How does an antibody grip a site made largely of loops, where charged side chains and backbone polar groups sit among small nonpolar patches? Burying a polar group costs it its contact with water, so a binder must supply hydrogen bonds as well as a fitting shape. The target here is a bacterial biotin/lipoyl-binding protein, and the binder is an antibody Fv. Every structure and verdict below comes from computation, with no affinity measured.

Target sequence: MAQEVRLPKLSPSMQEGIVVEWLVREGDTVEAGQPLVQIESDKAVLDVESPTGGRLVRVAQPKGSRVPVGEVLALIE

Starting design: VH: QVQLVQSGAEVKKPGASVKVSCKASGYTFTDSAINWVRQATGQGLEWMGWITIFYAKTGYAQKFQGRVTMTRNTSISTAYMELSSLRSEDTAVYYCARLDDMTTSNALDYWGQGTTVTVSS VL: QSVLTQPPSVSAAPGQKVTISCSGSSSNIGKDNVSWYQQLPGTAPKLLIYDNDERPSGIPDRFSGSKSGTSATLGITGLQTGDEADYYCGTWDTSVIDRYVFGGGTKLTVL

Co-folded model of the target and the binder:
């Protein structure tokens, strides 16, 4: 089963973020801790890192998406 | 069950440092931030700062900037708060409290039992 | 002074209703959801209400919360002697950097 990478809070009051840029592409092999996507909140720009190693099989939120905390950003198998 | 268990009481002299631990169980530690809150006898709650566990990113209350350090060790699911240059005014019960980083909830939903720190000459 | 203002104490008889106010600003209650914490004597605070009006599992429905503008209210009906505690509101304040702010606390006495 694919594992979901979800948008965490990057600051305590964060409700959503904007996808600035994907640092990997669908089909890439990724490692745990590898930066996947750059997210902008109202206070900072930070990378969301992969929770696990595997193959990035889907990017669910393209560049420019406004994403609520807890929503799926990507799937890894 | 989510549980936060803190280290035992400390007695310190002015000018010393104290490091309080907070061991988490019953949830994915890296999905959270740990907040530190203190309470002097007969007083209200005072927020000191937070640490996101996955990223080890911190934010400190202005009052403690330069004296407080918050860290964590993910391999043993433990967060730490170290307060240096202690004064008698730092005598308080120190609590750790969890913020869930994977929901939009902003509440401190689970609290440790507290650690009494006494600063006296 | 506390960033959020609460009355220092309230009291009522068993079985009665009480409300506890929490007054803040546009940078905290006006922008973010309010939580309420119960602190029984000698114990750690416990989450009582979150997201303005939601109750965690195990909290009876005689505890309620609401928010309007820059103010929040905790309501307690059917008061019991076991409800004697300090009650704190809390929320995030974003006026400079994210920081958590509490009210000064309200001591509830059940007479």
């Amino acid at each position: 089963m694919a594992q979901e990478v979800r948008l965490p809070k990057l600051s305590p009051s964060m409700q959503e973020g904007i996808v600035v840029e994907w640092l990997v592409r669908e089909g890439d092999t990724v490692e745990a801790g590898q930066p996947l996507v750059q997210i902008e909140s109202d206070k900072a720009v930070l990378d969301v890192e992969s929770p696990t190693g595997g193959r990035l099989v889907r990017v669910a939120q393209p560049k420019g998406s406004r994403v609520p905390v807890g929503e799926v950003l990507a799937l890894i198998e | 069950q989510v549980q936060l268990v803190q280290s035992g009481a400390e007695v310190k002299k002015p000018g010393a440092s104290v490091k309080v631990s907070c061991k988490a169980s019953g949830y994915t530690f890296t999905d959270s931030a740990i907040n530190w809150v203190r309470q002097a006898t007969g007083q209200g709650l005072e927020w000191m700062g937070w640490i996101t566990i996955f990223y080890a990113k911190t934010g400190y209350a202005q009052k403690f900037q330069g004296r407080v350090t918050m860290t964590r060790n993910t391999s043993i699911s433990t967060a730490y708060m170290e307060l240096s240059s202690l004064r008698s005014e730092d005598t308080a019960v120190y609590y750790c409290a969890r913020l869930d980083d994977m929901t939009t909830s902003n509440a401190l939903d689970y609290w440790g039992q507290g650690t009494t720190v006494t600063v006296s000459s | 002074q506390s960033v959020l203002t609460q009355p220092p104490s309230v009291s009522a008889a068993p079985g009665q209703k009480v409300t506890i106010s929490c007054s803040g600003s546009s940078s905290n209650i006006g922008k973010d959801n309010v939580s309420w914490y119960q602190q029984l004597p000698g114990t750690a605070p416990k989450l009582l209400i979150y997201d303005n009006d939601e109750r965690p599992s195990g909290i009876p429905d005689r505890f309620s919360g609401s928010k309007s503008g820059t103010s929040a209210t905790l309501g307690i009906t059917g008061l019991q002697t076991g409800d004697e505690a300090d009650y704190y509101c809390g929320t995030w304040d974003t006026s400079v950097i994210d920081r958590y702010v509490f009210g000064g606390g309200t001591k509830l006495t059940v007479l």

Binder residues carry H: for the heavy chain or L: for the light, and unprefixed residues are the target's. Numbering runs sequentially along each chain. At the outset, CDR-H3 surrounds Lys9, CDR-L3 meets Pro12 and Ser13, and CDR-H2 reaches from Pro12 to the strand spanning Leu46 to Glu49. Each mutant is made from, and ranked against, the best design so far, called the incumbent.

Q: Is the H:D100Q mutant predicted to improve on the incumbent?

A: No, it is a large step backward. In CDR-H3, H:Asp100 hydrogen-bonds to Lys9 through its backbone, and with glutamine the binder cannot be placed reliably. Glutamine has the same backbone atoms, so the aspartate side chain may help shape the loop.

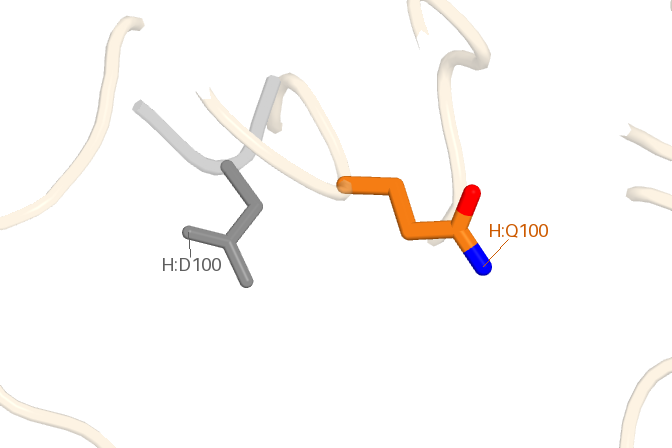
H:D100Q laid onto the incumbent's pose, with the old side chain gray and the new one orange; target residues, blue in close-ups, are too distant to appear here. In every panel, a dashed line is a polar contact in that particular model; the text counts only contacts that most of the models share.

Q: True or false: with H:L99Y, the binder is no longer expected to bind as well as the incumbent.

A: True, predicted binding is weaker. H:Leu99 of CDR-H3 rests against Lys9 and Pro12, whereas the tyrosine mutant has no dependable pose. A rigid aromatic ring may be too bulky for this space.

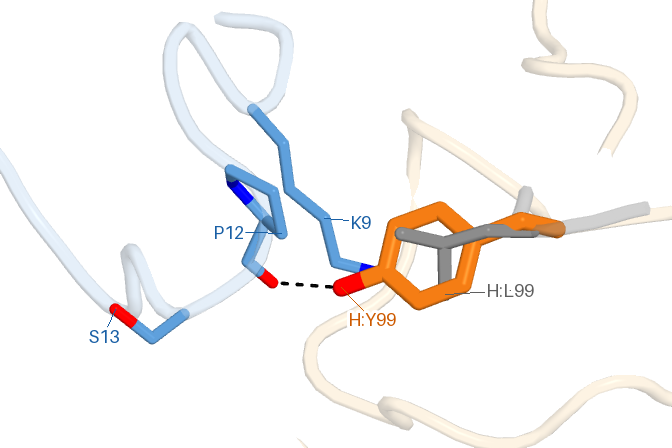
H:L99Y with target Lys9, Pro12 and Ser13.

Q: Does H:L99M outperform the incumbent in modelled binding?

A: No, they perform alike, and leucine stays. Methionine only grazes Lys9 and Pro12. Elsewhere, hydrogen bonds to Gln15 and the Ser13 backbone disappear, while H:Trp50 gains contact with Ser11. A flexible nonpolar chain seems to fit where tyrosine does not.

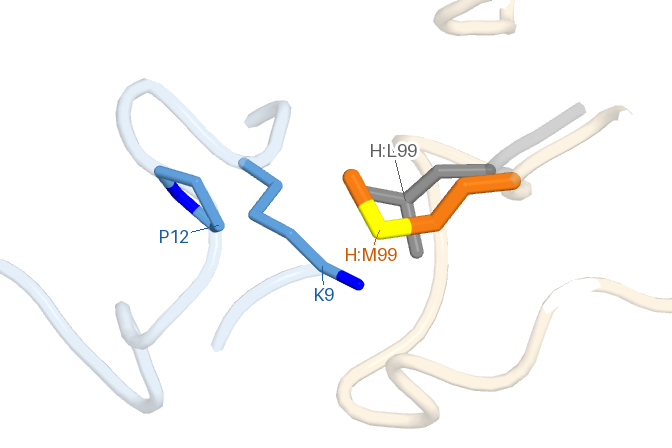
H:L99M beside target Lys9 and Pro12.

Q: Is H:S105G a predicted upgrade?

A: No, a steep downgrade. The backbone of H:Ser105 supplies another CDR-H3 hydrogen bond to Lys9, and with glycine the pose becomes uncertain. Glycine's extra freedom may loosen the loop that aims these bonds.

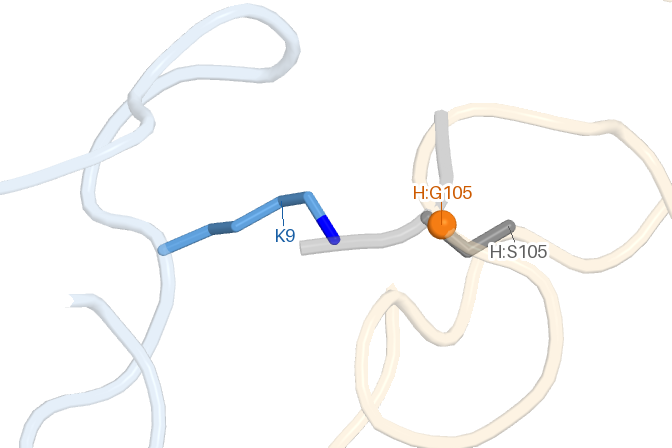
H:S105G laid onto the incumbent's pose, with target Lys9.

Q: How does H:T103M look for predicted binding?

A: Poor; it deteriorates sharply. H:Thr103 also offers its backbone to Lys9, and no convincing complex emerges with methionine. Replacing a short polar side chain with a long nonpolar one may disturb this turn of CDR-H3.

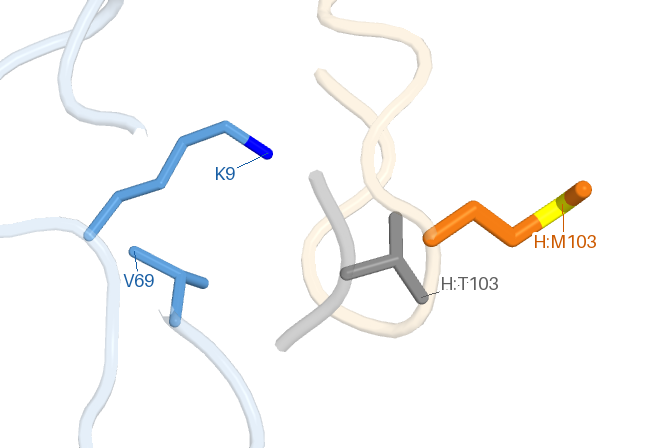
H:T103M laid onto the incumbent's pose, with target Lys9 and Val69.

Q: Does H:D101V reduce the binder's computed affinity?

A: No, it raises it, and this mutant becomes the incumbent. Like aspartate, valine at this CDR-H3 position lies against Lys9 and makes a backbone-to-backbone hydrogen bond with it. H:Trp50 gains contact with Ser11, and the H:Thr104 backbone bonds to Lys9 as that of H:Asp100 lets go. An acid might seem the natural neighbour for lysine, but the aspartate forms no salt bridge. Valine plausibly suits the lysine's hydrocarbon stem and costs less to remove from water.

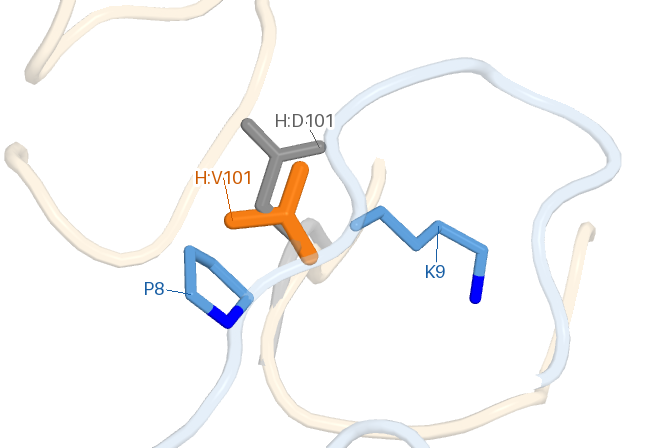
H:D101V with target Pro8 and Lys9.

Q: Is L:D98G predicted to be an improvement on the incumbent?

A: No, a step backward. In the incumbent, L:Asp98 of CDR-L3 touches Pro12, hydrogen-bonds to Ser13 and forms a salt bridge with Lys43. Glycine keeps only a glancing contact with Pro12, and the H:Ser105 bond to Lys9 also goes. This acid has polar partners, which probably explains its value.

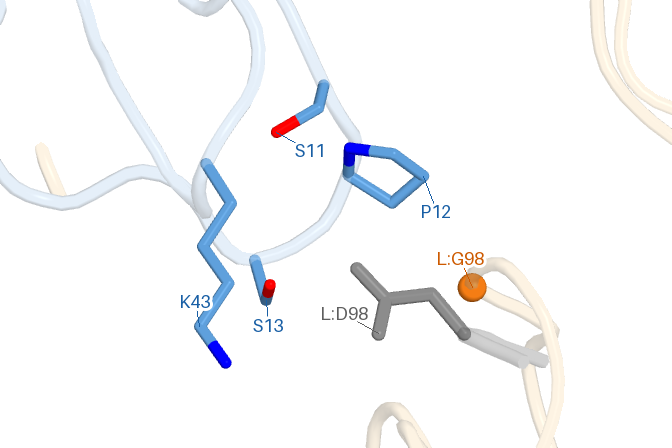
L:D98G with target Ser11, Pro12, Ser13 and Lys43.

Q: True or false: with H:W50I, modelled binding falls short of the incumbent's.

A: False; it is predicted to bind about as well, and tryptophan stays. In CDR-H2, H:Trp50 covers Ser11 and Pro12. Isoleucine retains only the Pro12 contact, and H:Thr104 loses its bond to Lys9. A smaller nonpolar surface against the proline ring appears sufficient.

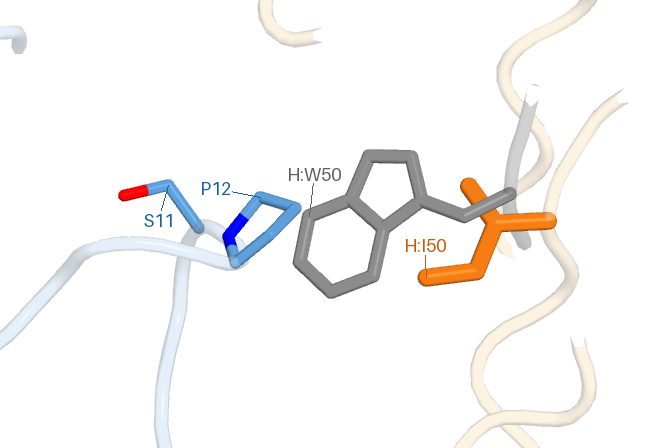
H:W50I beside target Ser11 and Pro12.

Q: Is H:W50E expected to outperform the incumbent at binding?

A: No, it underperforms. Glutamate scarcely reaches Pro12 and gives up Ser11, while L:Asp98 loses its hydrogen bond to Ser13. Taken with the isoleucine result, this suggests that the position needs nonpolar packing, which a carboxylate supplies poorly.

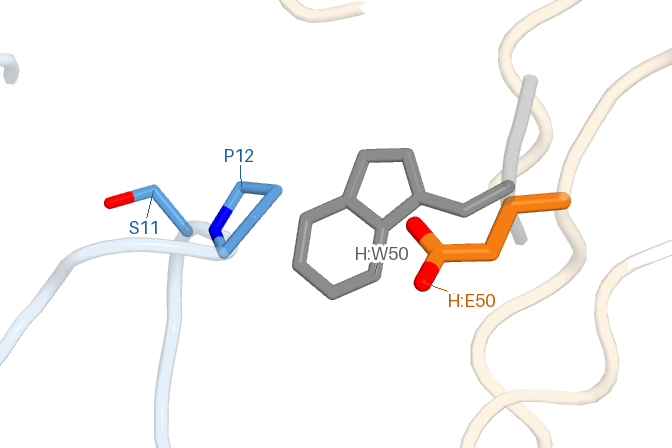
H:W50E beside target Ser11 and Pro12.

Q: Is H:N106W an upgrade in the predictions?

A: No, a severe downgrade. H:Asn106 of CDR-H3 lightly brushes Lys9, Pro12 and Gln15, and tryptophan leaves the binder without a trustworthy placement. Light contact need not mean spare room, and the indole probably crowds the site.

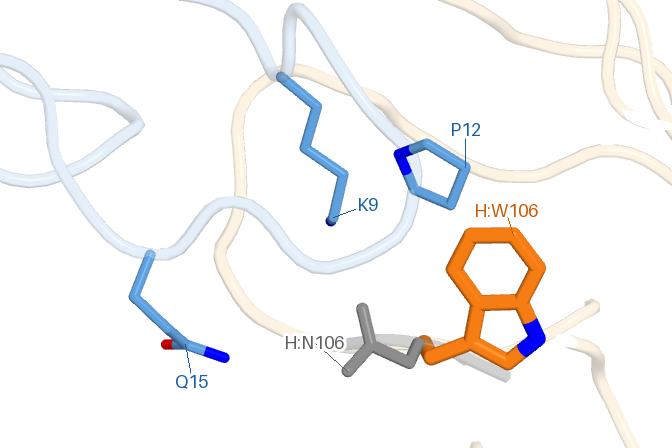
H:N106W with target Lys9, Pro12 and Gln15.

Q: How does H:T104I look for modelled binding?

A: Unremarkable, with little change, so threonine stays. Isoleucine keeps the backbone hydrogen bond to Lys9 but drops threonine's packing against Gln15. That contact seems to matter little, at least when another beta-branched residue fills this CDR-H3 position.

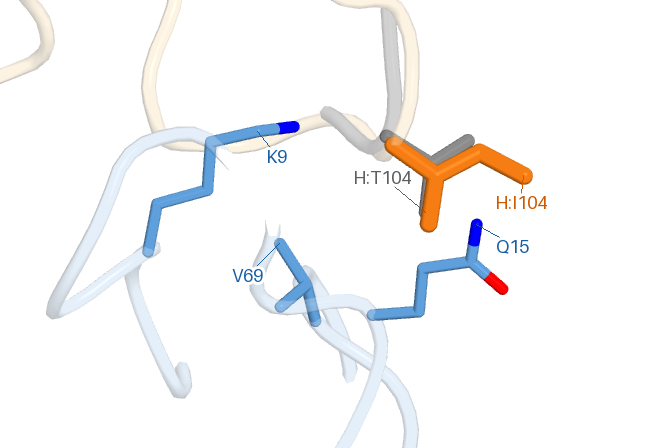
H:T104I with target Lys9, Gln15 and Val69.

Q: Does H:N106T reduce predicted affinity for the target?

A: No, it raises it, and the mutation joins H:D101V in the incumbent. Where asparagine skims three residues, threonine settles against Ser13, although the H:Thr104 bond to Lys9 is lost. A compact branched side chain seems to fit here better than either asparagine or the much larger tryptophan.

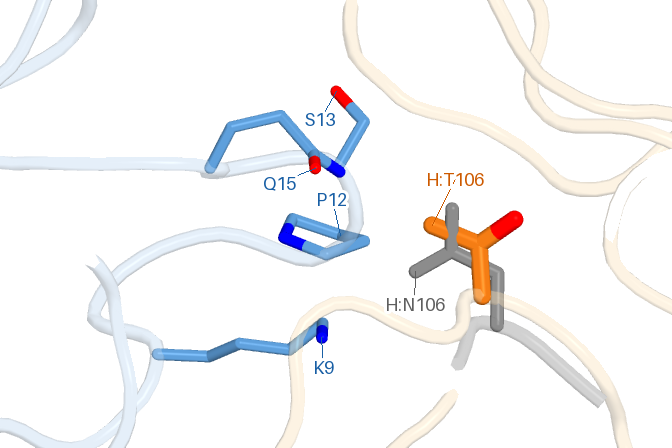
H:N106T with target Lys9, Pro12, Ser13 and Gln15.

Q: Is the H:Y55F mutant predicted to improve on the incumbent?

A: No, it is a step backward. The hydroxyl of H:Tyr55 in CDR-H2 hydrogen-bonds to the backbone of Asp47 and Glu49. Phenylalanine lacks that group and instead leans on Leu10, Asp47 and Val48, while H:Thr104 loses a bond to Gln15. Packing alone apparently cannot replace bonds to the target's backbone.

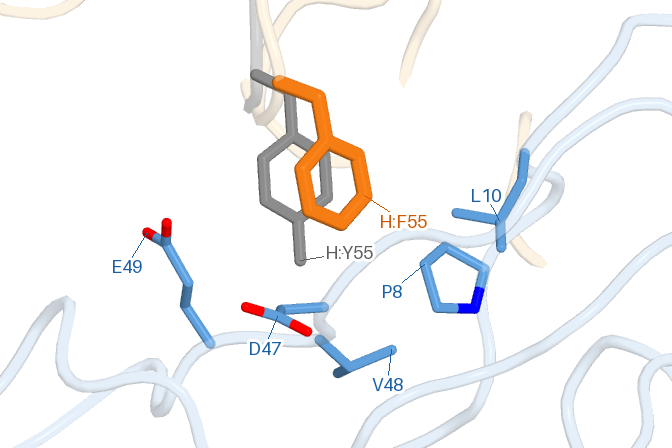
H:Y55F with target Pro8, Leu10, Asp47, Val48 and Glu49.

Q: True or false: with H:T52I, the binder is no longer predicted to bind as well as the incumbent.

A: False; predicted binding is now better, and the mutation is carried forward. H:Thr52 in CDR-H2 has no consistent target contact, whereas isoleucine nestles against Leu10 and Ser11. H:Trp50 cedes Ser11, but H:Tyr55 gains packing on Leu10, H:Lys57 bonds to the Leu10 backbone, and the L:Thr94 backbone bonds to Lys43. The larger nonpolar side chain probably fills a gap and helps its neighbours settle.

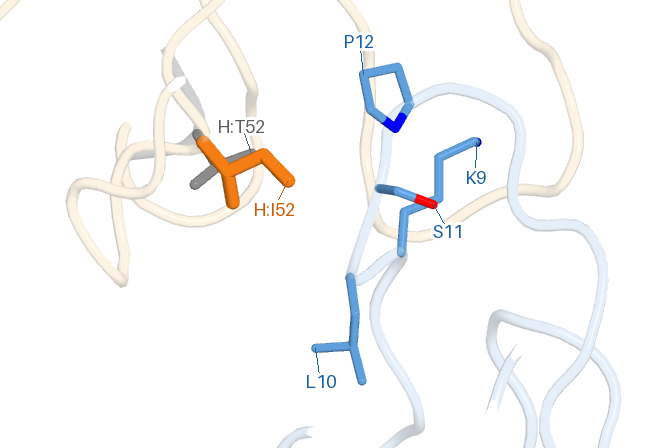
H:T52I with target Lys9, Leu10, Ser11 and Pro12.

Q: Does H:D100T outperform the incumbent in computed binding?

A: No, it underperforms badly. The H:Asp100 backbone again bonds to Lys9 in this incumbent, and threonine yields no well-defined complex. With both glutamine and threonine failing, the loop may depend on aspartate's charge or geometry, though the target contacts do not show how.

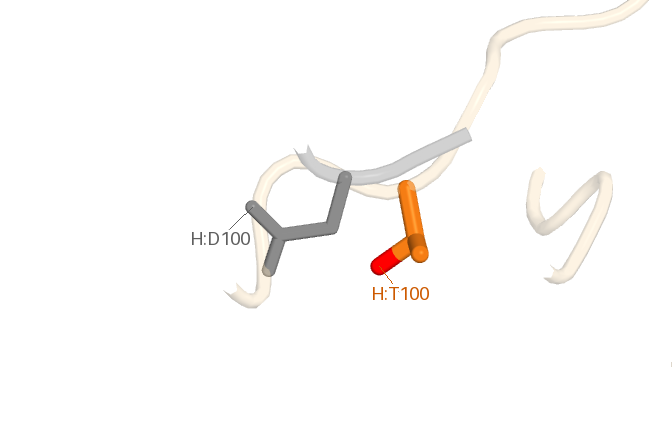
H:D100T, with no target residue near enough to be drawn.

Q: Is H:Y55R a predicted upgrade?

A: No, more of a sidegrade, and tyrosine stays. Arginine trades the bonds to Asp47 and Glu49 for one to the Leu10 backbone, and lies against Leu46. H:Phe54 shifts from Glu49 to Pro8, while H:Ile52 and H:Lys57 lose their Leu10 contacts. Unlike phenylalanine, arginine can still donate a side-chain hydrogen bond, which may explain why it is tolerated.

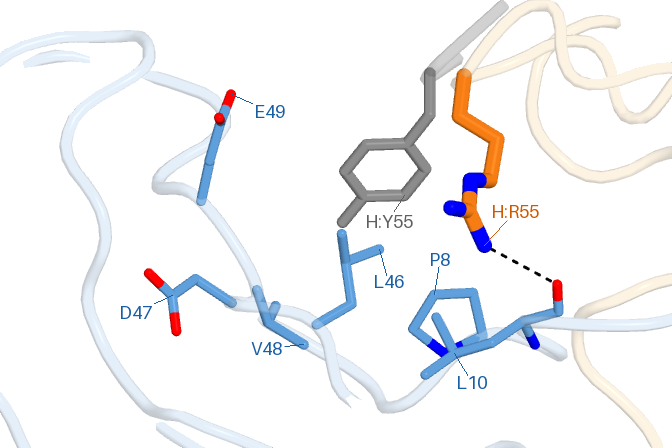
H:Y55R with target Pro8, Leu10 and Leu46 through Glu49.

Q: How does H:T103N look for predicted binding?

A: Essentially unchanged, so the incumbent stands. Asparagine preserves the backbone hydrogen bond to Lys9. Set beside the methionine result, this suggests that the position accepts small polar side chains without requiring threonine itself.

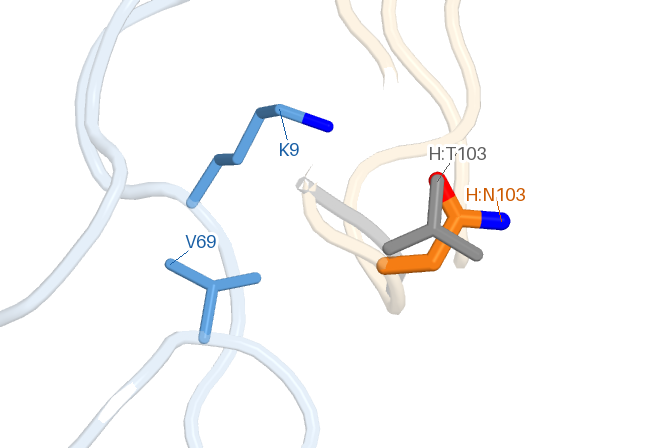
H:T103N beside target Lys9 and Val69.

Q: Does H:V101E reduce the binder's modelled affinity?

A: Yes, it reduces it greatly. Glutamate keeps valine's backbone bond and packing with Lys9, but H:Met102 loses contact with Arg6, and the backbones of L:Thr94 and L:Val96 release Lys43. Both acids rank below valine here, suggesting that negative charge is unwelcome. The local contacts alone do not explain the size of the drop.

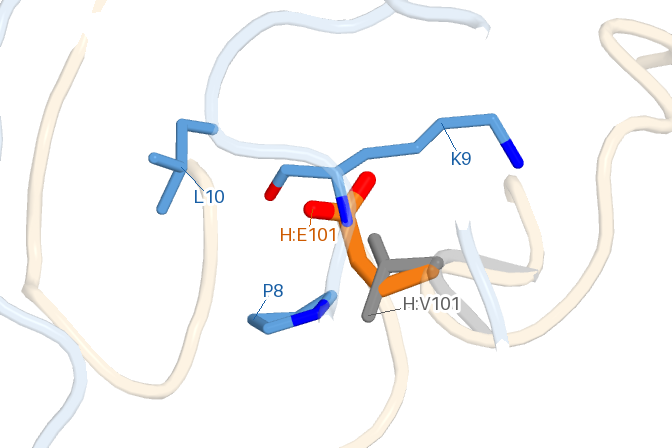
H:V101E with target Pro8, Lys9 and Leu10.

The best design of the series is H:T52I + H:D101V + H:N106T. It ranks far above the start in predicted binding, and its interface is modelled with confidence.

Final design: VH: QVQLVQSGAEVKKPGASVKVSCKASGYTFTDSAINWVRQATGQGLEWMGWIIIFYAKTGYAQKFQGRVTMTRNTSISTAYMELSSLRSEDTAVYYCARLDVMTTSTALDYWGQGTTVTVSS VL: QSVLTQPPSVSAAPGQKVTISCSGSSSNIGKDNVSWYQQLPGTAPKLLIYDNDERPSGIPDRFSGSKSGTSATLGITGLQTGDEADYYCGTWDTSVIDRYVFGGGTKLTVL

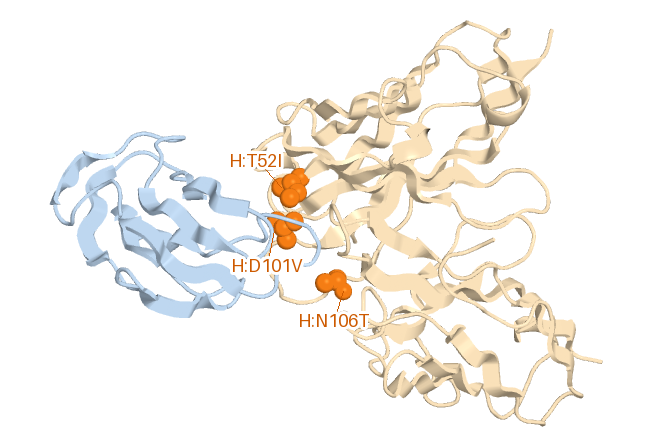
The whole final complex, with the target pale blue, the binder pale orange and the side chains that differ from the start as orange spheres.

The predictions favor a binder that surrounds Lys9 with backbone hydrogen bonds from CDR-H3. The side chains that appear to support this arrangement are H:Asp100, H:Ser105 and a small polar residue, threonine or asparagine, at H:103. Along the target loop from Lys9 to Ser13, they favor closely fitted packing: valine at H:101, isoleucine at H:52, threonine at H:106, leucine or methionine at H:99, and tryptophan or isoleucine at H:50. Polar side chains also help where they have partners, with L:Asp98 facing Ser11 and Ser13, and tyrosine or arginine at H:55 bonding to the target's backbone.

The predictions disfavor acids at H:50 and H:101, bulky aromatics at H:99 and H:106, methionine at H:103, phenylalanine at H:55, and glycine at H:105 or L:98. They also warn against replacing H:Asp100, since a residue that meets the target only through its backbone may still need its particular side chain.